# Mutating a Nanobody Against a Galectin, One Variant at a Time

The target is a galectin, a member of a family of proteins known for binding sugars that contain β-galactose. The sequence used here may be just one domain of it.

Target sequence: MASRFVLVKADVHCSWSKAPPRYRVYVNDELFAERTWIWRDVYLEENLQITADVGDYVISFHLIKPHRAELRVENVRVDIGPGHIVNGSTLRITE

The binder is a nanobody, a single antibody domain that reaches its target mainly through three loops, CDR1, CDR2 and CDR3.

Starting nanobody: DVQLVESGGGLVQPGGSLRLSCAASGRDFSRYITGWFRQAPGKAREFVVAIFEGVTARDAVSLEGRFTISRDNAKNTVYLQINSLRPEDTAVYYCASVLVEDGYYGPGEDDFDYWGQGTLVTVSS

The two are predicted to dock like this:
């Protein structure tokens, strides 16, 4: 019934050989964000500000045209709000 | 051109907290990476943390979680919250920024084009 705000954080790592790739973040099959990998030599932390009803939401990250690039996502977690992560990638928003 | 003005430094006891502010002037502030460096007496200036869009860039100094960066787009201001302050955090803290174009960026001083004057944080022993 009522929407909840949840801040989801994740640590992201990317290796690439030609140009910094782009990647997309989906919440259940809906495009949530698109980023260009603009960084080198740092640890990156995604901050996803999600507003949704109680329920389960799959969060996924996809490289666009992965020309020998590899994206690794770790430590998906809820920082703020009524929810937690199940099986490493599913956001379960609770009452 | 971007001008950066830091504030919020001061004298604090170990275990305390401070919030530093970096007010930015100029157009298109959201298209800039903005972050923080620090320089302890007699040491090289070192990267702490930066933010661009919804992504925070961290290095060894900021990995342990005592440093939190945030951006307030309405005020064109970036904040650095420093918790659990220790004597080794004593340093001049500098705000730095760079316009994001077709390239990639790292934690080096040479990666940043604009610098504030610095704000001193002293943690008393």
């Amino acid at each position: 019934m009522a929407s909840r705000f949840v801040l989801v954080k994740a640590d992201v790592h990317c290796s690439w050989s030609k140009a910094p790739p782009r990647y997309r973040v989906y919440v259940n099959d809906e495009l949530f964000a698109e980023r260009t990998w603009i960084w080198r030599d740092v640890y990156l932390e995604e901050n996803l500000q999600i507003t949704a009803d109680v329920g389960d939401y799959v969060i996924s990250f996809h490289l666009i045209k992965p020309h020998r690039a590899e994206l690794r996502v770790e430590n998906v977690r809820v920082d703020i709000g009524p929810g937690h992560i199940v099986n490493g990638s599913t956001l379960r928003i609770t009452e | 051109d971007v001008q950066l003005v830091e504030s919020g430094g001061g004298l604090v006891q170990p275990g305390g907290s401070l919030r530093l502010s970096c007010a930015a002037s100029g157009r298109d502030f959201s298209r800039y990476i903005t972050g923080w460096f620090r320089q302890a007496p007699g040491k090289a200036r070192e990267f702490v943390v930066a933010i661009f869009e919804g992504v925070t860039a961290r290095d060894a100094v900021s990995l342990e979680g005592r440093f939190t960066i945030s951006r307030d787009n309405a005020k064109n201001t970036v904040y650095l919250q420093i918790n659990s302050l220790r004597p080794e955090d004593t340093a001049v803290y500098y705000c730095a920024s760079v316009l994001v174009e077709d390239g990639y960026y790292g934690p080096g001083e040479d990666d940043f084009d604009y610098w504030g004057q610095g704000t001193l944080v002293t943690v008393s022993s």

Numbering is sequential along each chain, so nanobody positions may differ from those in standard antibody schemes.

The site on the galectin has two characters. One part is a loop region with a greasy, aromatic surface: Trp16, Pro20, Ile38, Trp39 and Val42, with the charged Arg40 and Asp41 among them. The other is a strand region, more polar and charged: Arg35, Tyr43, Leu44, Glu45, Glu46 and Asn47. In the starting design, CDR1 and CDR3 mostly cover the loops, while CDR2 runs along the strand residues and also reaches Ile38, Trp39 and Val42.

Each variant below is compared with the running best, which changes only when a variant beats it. Everything here, structures and effects alike, comes from a structure prediction model; nobody has measured binding for any of these designs.

## I33E

The first variant changes Ile33, in CDR1, to glutamate. It is a much poorer predicted binder than the starting design, which stays the running best. Ile33 packs against the target's Ile38 and Trp39, a greasy side chain on a greasy patch. With Glu33 the model no longer settles on a trustworthy placement, so there are no new contacts to read. A likely reason is charge: glutamate's carboxylate gains little from hydrophobic neighbors and pays a price for leaving water.

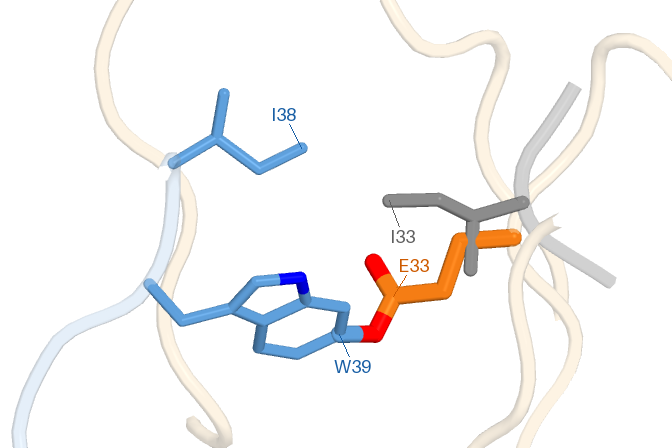
Close-up of I33E, with the old side chain in gray, the new one in orange and the target's Ile38 and Trp39 in blue. Only one of the repeated predictions is pictured each time, with dashes for its possible hydrogen bonds; the description keeps to bonds found in a majority of the models.

## F52P

This mutation replaces Phe52, in CDR2, with proline. The variant falls far behind the starting design in silico, and the starting design is kept. Phe52 lays its aromatic ring against the target's Ile38. The model gives no reliable pose for Pro52, so what replaces that contact is unknown. Proline is smaller and not aromatic, and probably covers the greasy surface less well.

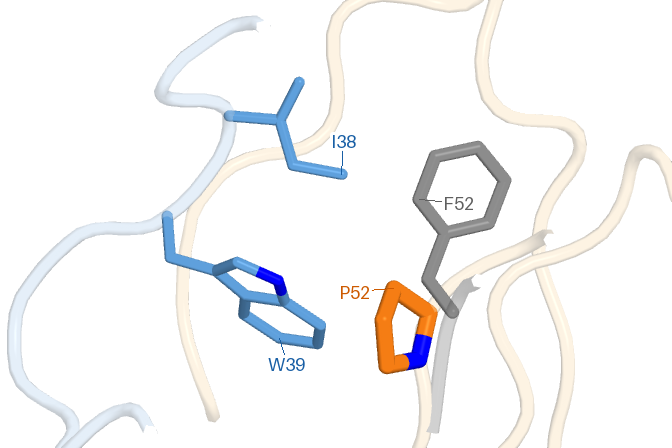
Close-up of F52P, laid onto the earlier design's pose, near the target's Ile38 and Trp39.

## Y105E

Here Tyr105, in CDR3, becomes glutamate. The change is predicted to destabilize the complex severely, and the running best is again unchanged. Tyr105 does two jobs: its backbone pairs with the backbones of the target's Ile38 and Arg40, and its side chain packs on Ile38 and Trp39. Any residue could in principle offer the backbone, but the side chain is another matter. Glutamate swaps an aromatic ring for a negative charge beside two hydrophobic residues, which plausibly explains the loss, though the variant's own pose is too uncertain to confirm it.

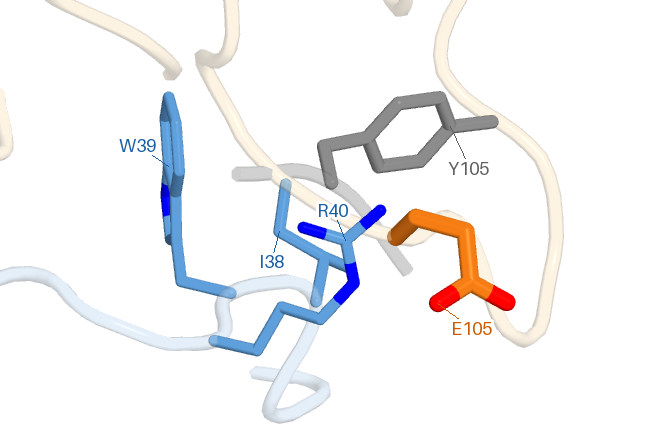
Close-up of Y105E, laid onto the earlier design's pose, near the target's Ile38, Trp39 and Arg40.

## F52L, G54L and Y105S

Three mutations arrive together: F52L and G54L in CDR2, and Y105S in CDR3. The variant underperforms the starting design by a wide margin in silico and is dropped. Before the change, Phe52 packs on the target's Ile38, Gly54 hydrogen-bonds through its backbone to Asn47, and Tyr105 holds Ile38, Trp39 and Arg40 as described above. Afterward, the model commits to no clear arrangement. Serine is small and polar, a weak stand-in for tyrosine on a greasy patch, but the three effects can't be separated.

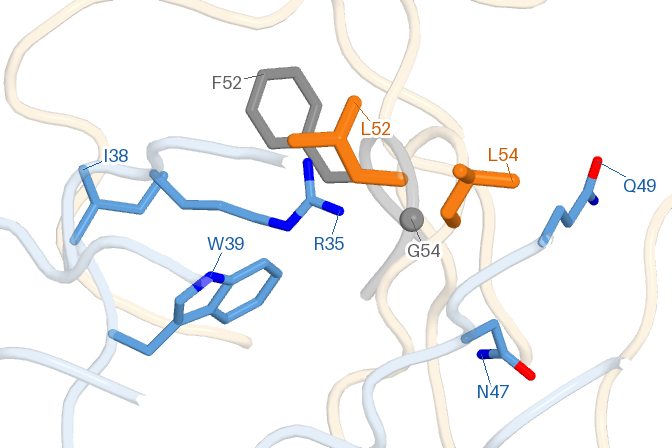
Close-up of G54L and F52L, near the target's Arg35, Ile38, Trp39, Asn47 and Gln49.

## G106D

Gly106 sits in CDR3, right after Tyr105, and this mutation makes it aspartate. The result is a far weaker predicted binder, so the starting design remains in place. Glycine has no side chain, and here it only grazes the target's Trp39 and Arg40. One might expect aspartate to welcome the positive charge of Arg40, yet the model finds no dependable pose. Perhaps there is simply little room for a side chain at this point.

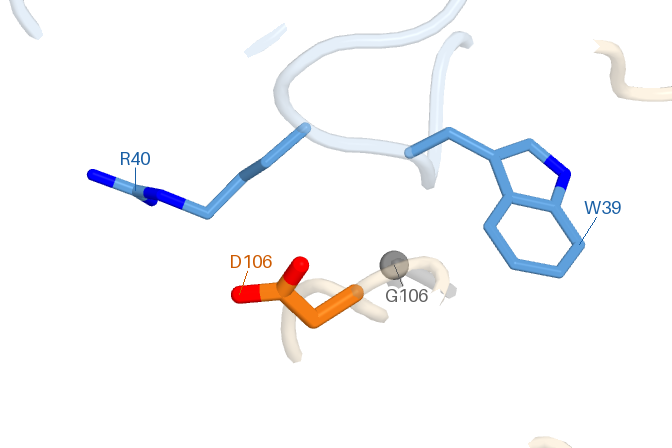
Close-up of G106D, near the target's Trp39 and Arg40.

## G106W

The same glycine now becomes tryptophan, the largest side chain available. This variant, too, is predicted to bind much less well than the starting design, which carries on. In principle a big aromatic ring could stack on Trp39 or Arg40, but the prediction offers no credible placement for it. Crowding is again the simplest inference.

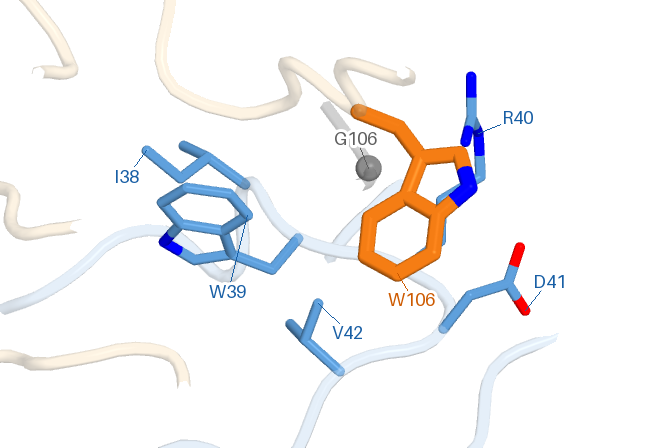
Close-up of G106W, laid onto the earlier design's pose, near the target's Ile38, Trp39, Arg40, Asp41 and Val42.

## G54A and G103L

This variant pairs G54A in CDR2 with G103L in CDR3. It is a drastically poorer predicted binder, and neither mutation is kept. Gly54 uses its backbone to hydrogen-bond with the target's Asn47, while Gly103 lies close to Ile38 with only slight contact. The model is not sure where the variant sits. Alanine adds very little bulk and leucine a good deal more, so crowding at position 103 is a reasonable suspicion, but nothing here isolates it.

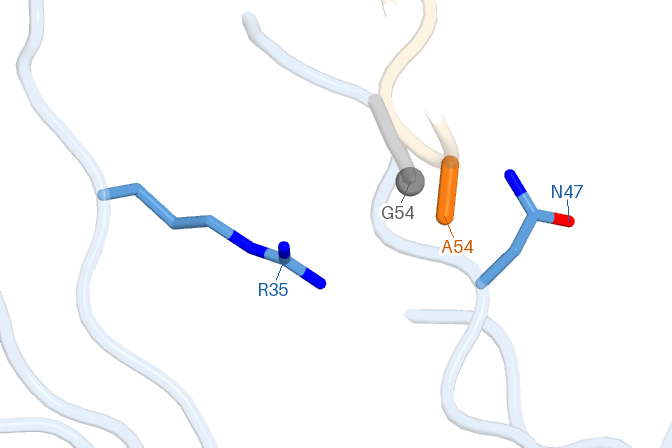
Close-up of G54A, near the target's Arg35 and Asn47.

## I33A and P107T

Ile33 in CDR1 is shortened to alanine, and Pro107 in CDR3 becomes threonine. The variant is a poorer predicted binder, though not a collapse, and the starting design stands. This time the pose can be read. Ala33 still packs on the target's Trp39 but no longer reaches Ile38. Thr107 keeps Val42, gives up Asp41 and picks up Trp39, which also gains a contact from the nanobody's Phe112. The smaller alanine probably buries less greasy surface than isoleucine did, but the share owed to Thr107 is unknown.

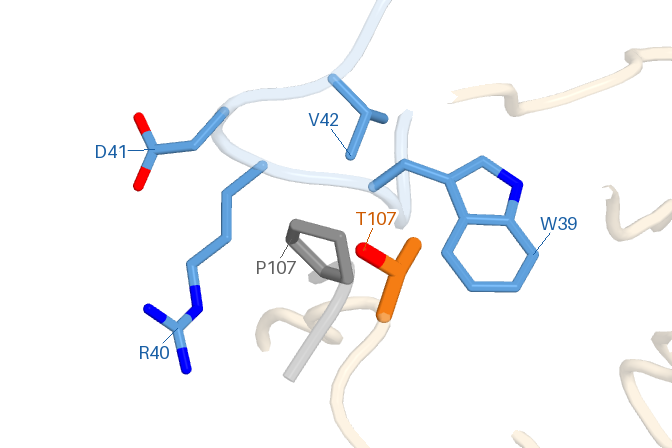
Close-up of P107T, near the target's Trp39, Arg40, Asp41 and Val42.

## G54Y and P107H

Now Gly54 in CDR2 becomes tyrosine and Pro107 in CDR3 becomes histidine. In silico the pair underperforms the starting design, so both are set aside. At the mutated positions little seems to change: Tyr54 keeps the backbone hydrogen bonds to the target's Asn47, and His107 still packs on Asp41 and Val42. The differences lie nearby. Thr56 loses its hydrogen bond to Asn47 and Tyr105 loses its packing on Trp39, while Phe52 gains contact with Trp39. Those losses may matter, but the contacts don't say which mutation causes them.

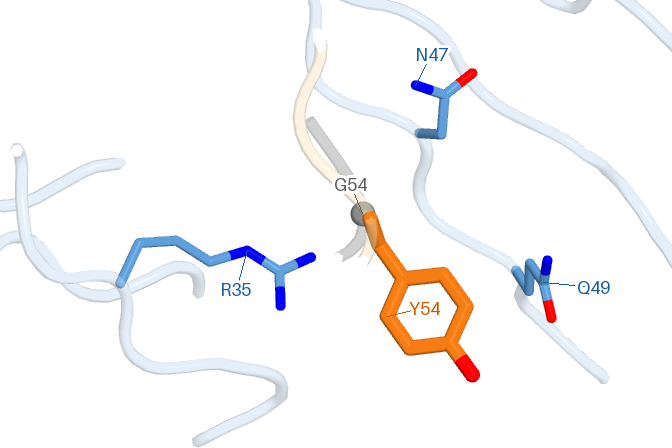
Close-up of G54Y, near the target's Arg35, Asn47 and Gln49.

## R58N and P107A

This variant combines R58N in CDR2 with P107A in CDR3. It is predicted to destabilize the complex, and the starting design continues as the running best. Arg58 forms a salt bridge with the target's Glu45 and pairs backbone to backbone with Tyr43, although it also sits near the like-charged Lys9. Asn58 keeps the backbone pairing and packs on Tyr43, but the salt bridge is gone, as it must be for a neutral side chain. Ala107 loses Asp41 and makes only marginal contact with Val42. Hydrogen bonds from Gly54 and Thr56 to Asn47 also disappear. Losing the charge pair is a plausible cost, shared in unknown proportion with the change at 107.

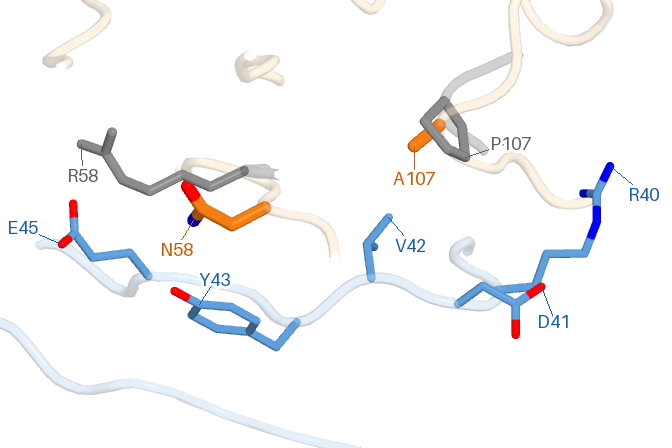
Close-up of R58N and P107A, near the target's Arg40, Asp41, Val42, Tyr43 and Glu45.

## A50V, F52Y and G106M

Two CDR2 mutations, A50V and F52Y, join G106M in CDR3. The combination is a far poorer predicted binder and goes no further. Ala50 packs on the target's Trp39, Phe52 packs on Ile38, and Gly106 just brushes Trp39 and Arg40. All three replacements are larger, and the model cannot place the result with confidence. Met106 is a natural suspect, since aspartate and tryptophan each failed there alone in the predictions, but Val50 and Tyr52 can't be cleared.

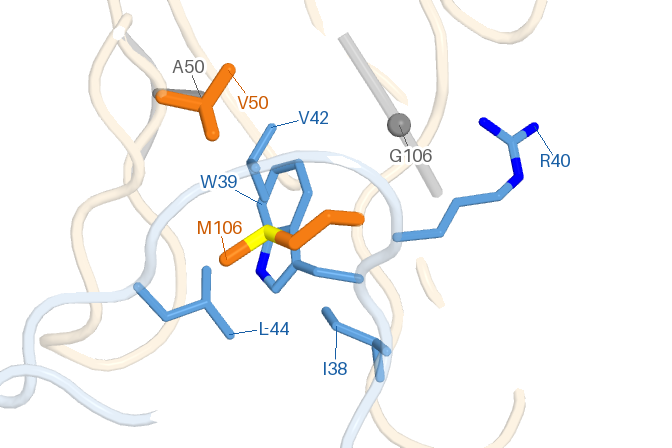
Close-up of G106M and A50V, laid onto the earlier design's pose, near the target's Ile38, Trp39, Arg40, Val42 and Leu44.

## G54S and R58K

Both mutations are in CDR2: Gly54 becomes serine and Arg58 becomes lysine. The variant outperforms the starting design in silico and becomes the new running best. Lys58 keeps the salt bridge with the target's Glu45 and the backbone pairing with Tyr43, and the close approach to Lys9 is no longer seen. Ser54 keeps its backbone bonds to Asn47 and now packs on that residue too. Nearby, the nanobody's unchanged Glu53 gains a salt bridge with Arg35, while Tyr105 loses its packing on Trp39. The added charge pair may help, but the two mutations can't be credited separately.

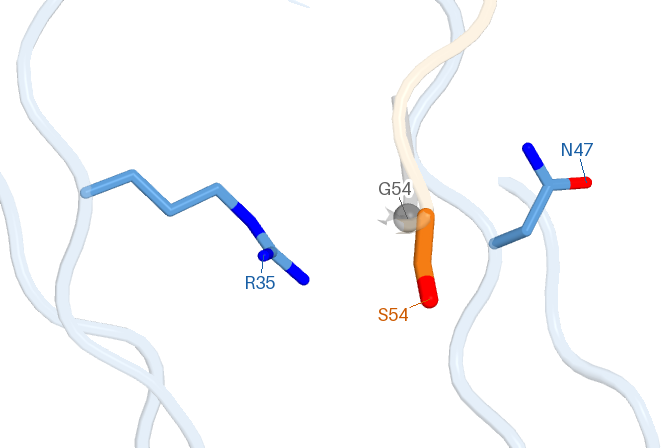
Close-up of G54S, near the target's Arg35 and Asn47.

## S54N, P107Y and D111I

Starting from the Ser54 and Lys58 design, this variant changes Ser54 to asparagine in CDR2, and Pro107 to tyrosine and Asp111 to isoleucine in CDR3. It is a much poorer predicted binder, so the Ser54 and Lys58 design is retained. Asp111 forms a salt bridge with the target's Arg40, which isoleucine, having no charge, cannot make. That is a likely part of the loss. Asn54 and Tyr107 may contribute as well, and without a solid pose their roles stay open.

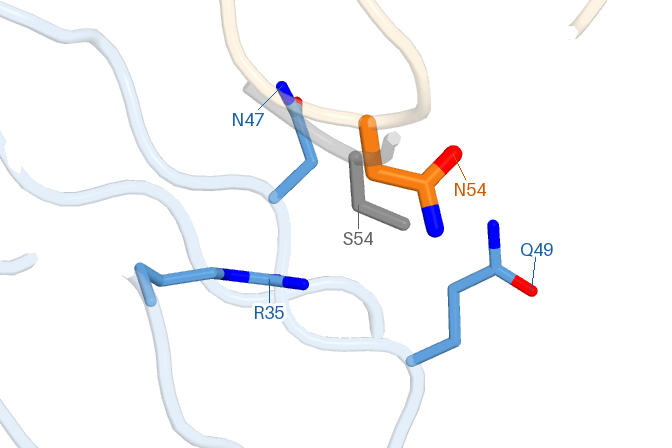
Close-up of S54N, near the target's Arg35, Asn47 and Gln49.

## G106W with Ser54 and Lys58 in place

Tryptophan returns at position 106, now in the improved background. The predicted binding is again far worse, and the running best holds. Gly106 here lightly touches only the target's Arg40, and once more the model finds no convincing pose for Trp106. The two CDR2 changes evidently do not make this substitution acceptable to the model, which fits the idea that space is short.

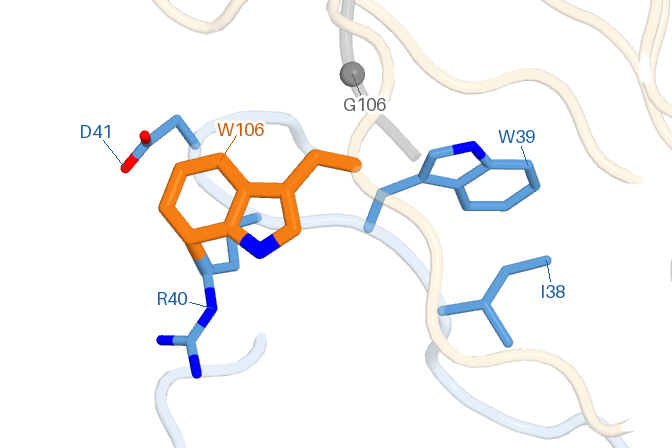
Close-up of G106W in the Ser54 and Lys58 design, near the target's Ile38, Trp39, Arg40 and Asp41.

## S54D

A single mutation turns Ser54, in CDR2, into aspartate. The variant is a better predicted binder and takes over as the running best. Asp54 keeps the backbone hydrogen bonds to the target's Asn47 but not the side-chain packing on it. Lys58 gains packing on Tyr43, whereas Ile33 loses Ile38 and the framework residue Leu63 loses Tyr43. On balance these contacts do not explain the improvement. Because the mutation was made alone, though, the predicted gain does belong to it.

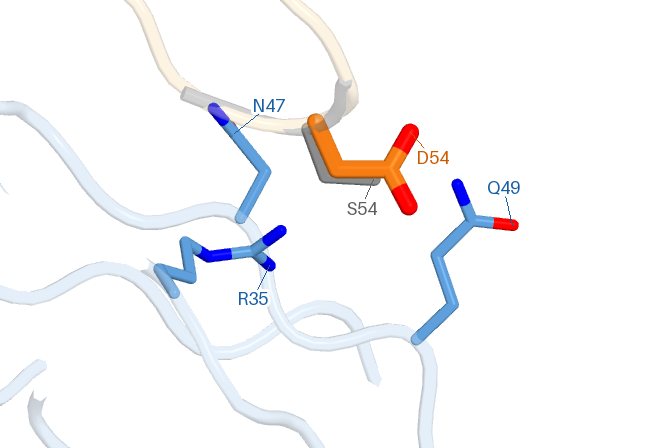
Close-up of S54D, near the target's Arg35, Asn47 and Gln49.

## D54S, T56V and Y104I

This variant returns position 54 to serine, changes its CDR2 neighbor Thr56 to valine, and replaces Tyr104 in CDR3 with isoleucine. It is predicted to stabilize the complex relative to the Asp54 design, and all three mutations are carried forward. Tyr104 packs on the target's Trp16, Pro20 and Arg40. Ile104 keeps those contacts, adds Ile38 and Trp39, and gains a backbone hydrogen bond to Arg40. Val56 preserves the backbone pairing with Glu45. Ser54 now hydrogen-bonds to Arg35 and keeps one backbone bond to Asn47, while Glu53 loses its salt bridge with Arg35. Isoleucine's greasy side chain suits this hydrophobic patch and may drive the gain, but no variant tests it alone.

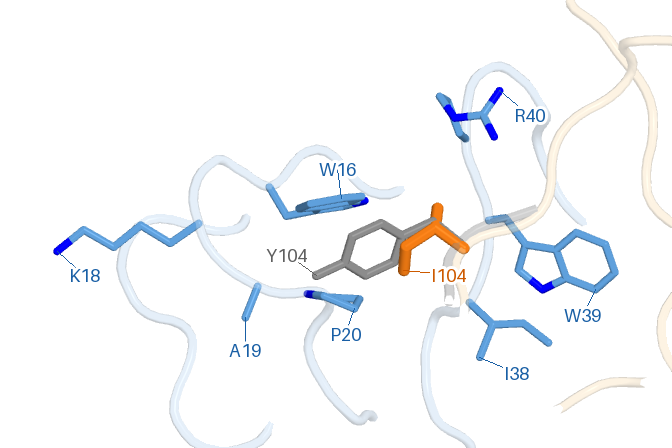
Close-up of Y104I, near the target's Trp16, Lys18, Ala19, Pro20, Ile38, Trp39 and Arg40.

## The overall best design

That last variant is the best of the series, and by a large margin a better predicted binder than the starting design. It differs from the start at four positions: Ser54, Val56, Lys58 and Ile104.

Final nanobody: DVQLVESGGGLVQPGGSLRLSCAASGRDFSRYITGWFRQAPGKAREFVVAIFESVVAKDAVSLEGRFTISRDNAKNTVYLQINSLRPEDTAVYYCASVLVEDGIYGPGEDDFDYWGQGTLVTVSS

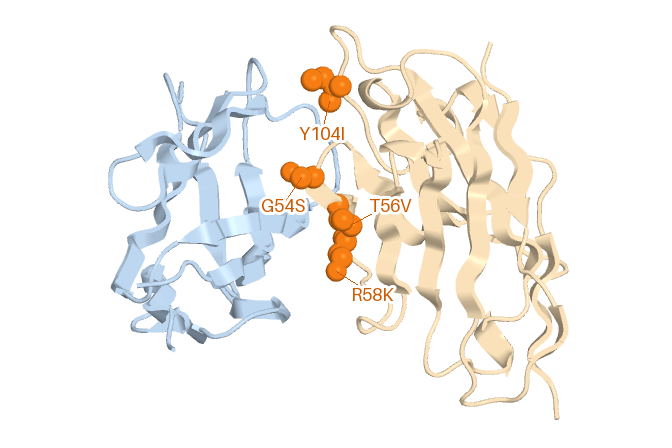
The whole final complex, with the target in pale blue, the nanobody in pale orange and the side chains that differ from the start shown as orange spheres.

## What this galectin site wants from a binder

The predictions favor a hydrophobic cluster over the target's Ile38 and Trp39. Ile33, Phe52 and Tyr105 supply it, and Ile104 extends it toward Trp16 and Pro20. A negative charge at 33 or 105 is predicted to be very costly, as is proline at 52. Alanine at 33, leucine or tyrosine at 52, and serine at 105 appear only in losing combinations, so the case against them is weaker.

On the strand side, position 58 calls for a long, positively charged side chain that can reach Glu45. Arginine and lysine both do so, while the neutral asparagine loses the salt bridge. Position 54 appears to suit a small polar or acidic residue near Arg35 and Asn47. Aspartate beats serine in a direct comparison, yet serine returns in the best design alongside two other changes, so the choice between them remains open. Valine at 56 is compatible with the best prediction, but its own effect is unknown.

In CDR3, Gly106 is best left alone: aspartate and tryptophan are both strongly disfavored as single changes, and methionine fares no better in company. Asp111 is worth keeping for its salt bridge with Arg40, and Pro107 for its contacts with Asp41 and Val42, although replacements at these two positions were only ever tried together with other mutations. In short, the predictions favor greasy side chains over the Ile38 and Trp39 patch, charges placed opposite Glu45 and Arg40, and no added bulk at Gly106.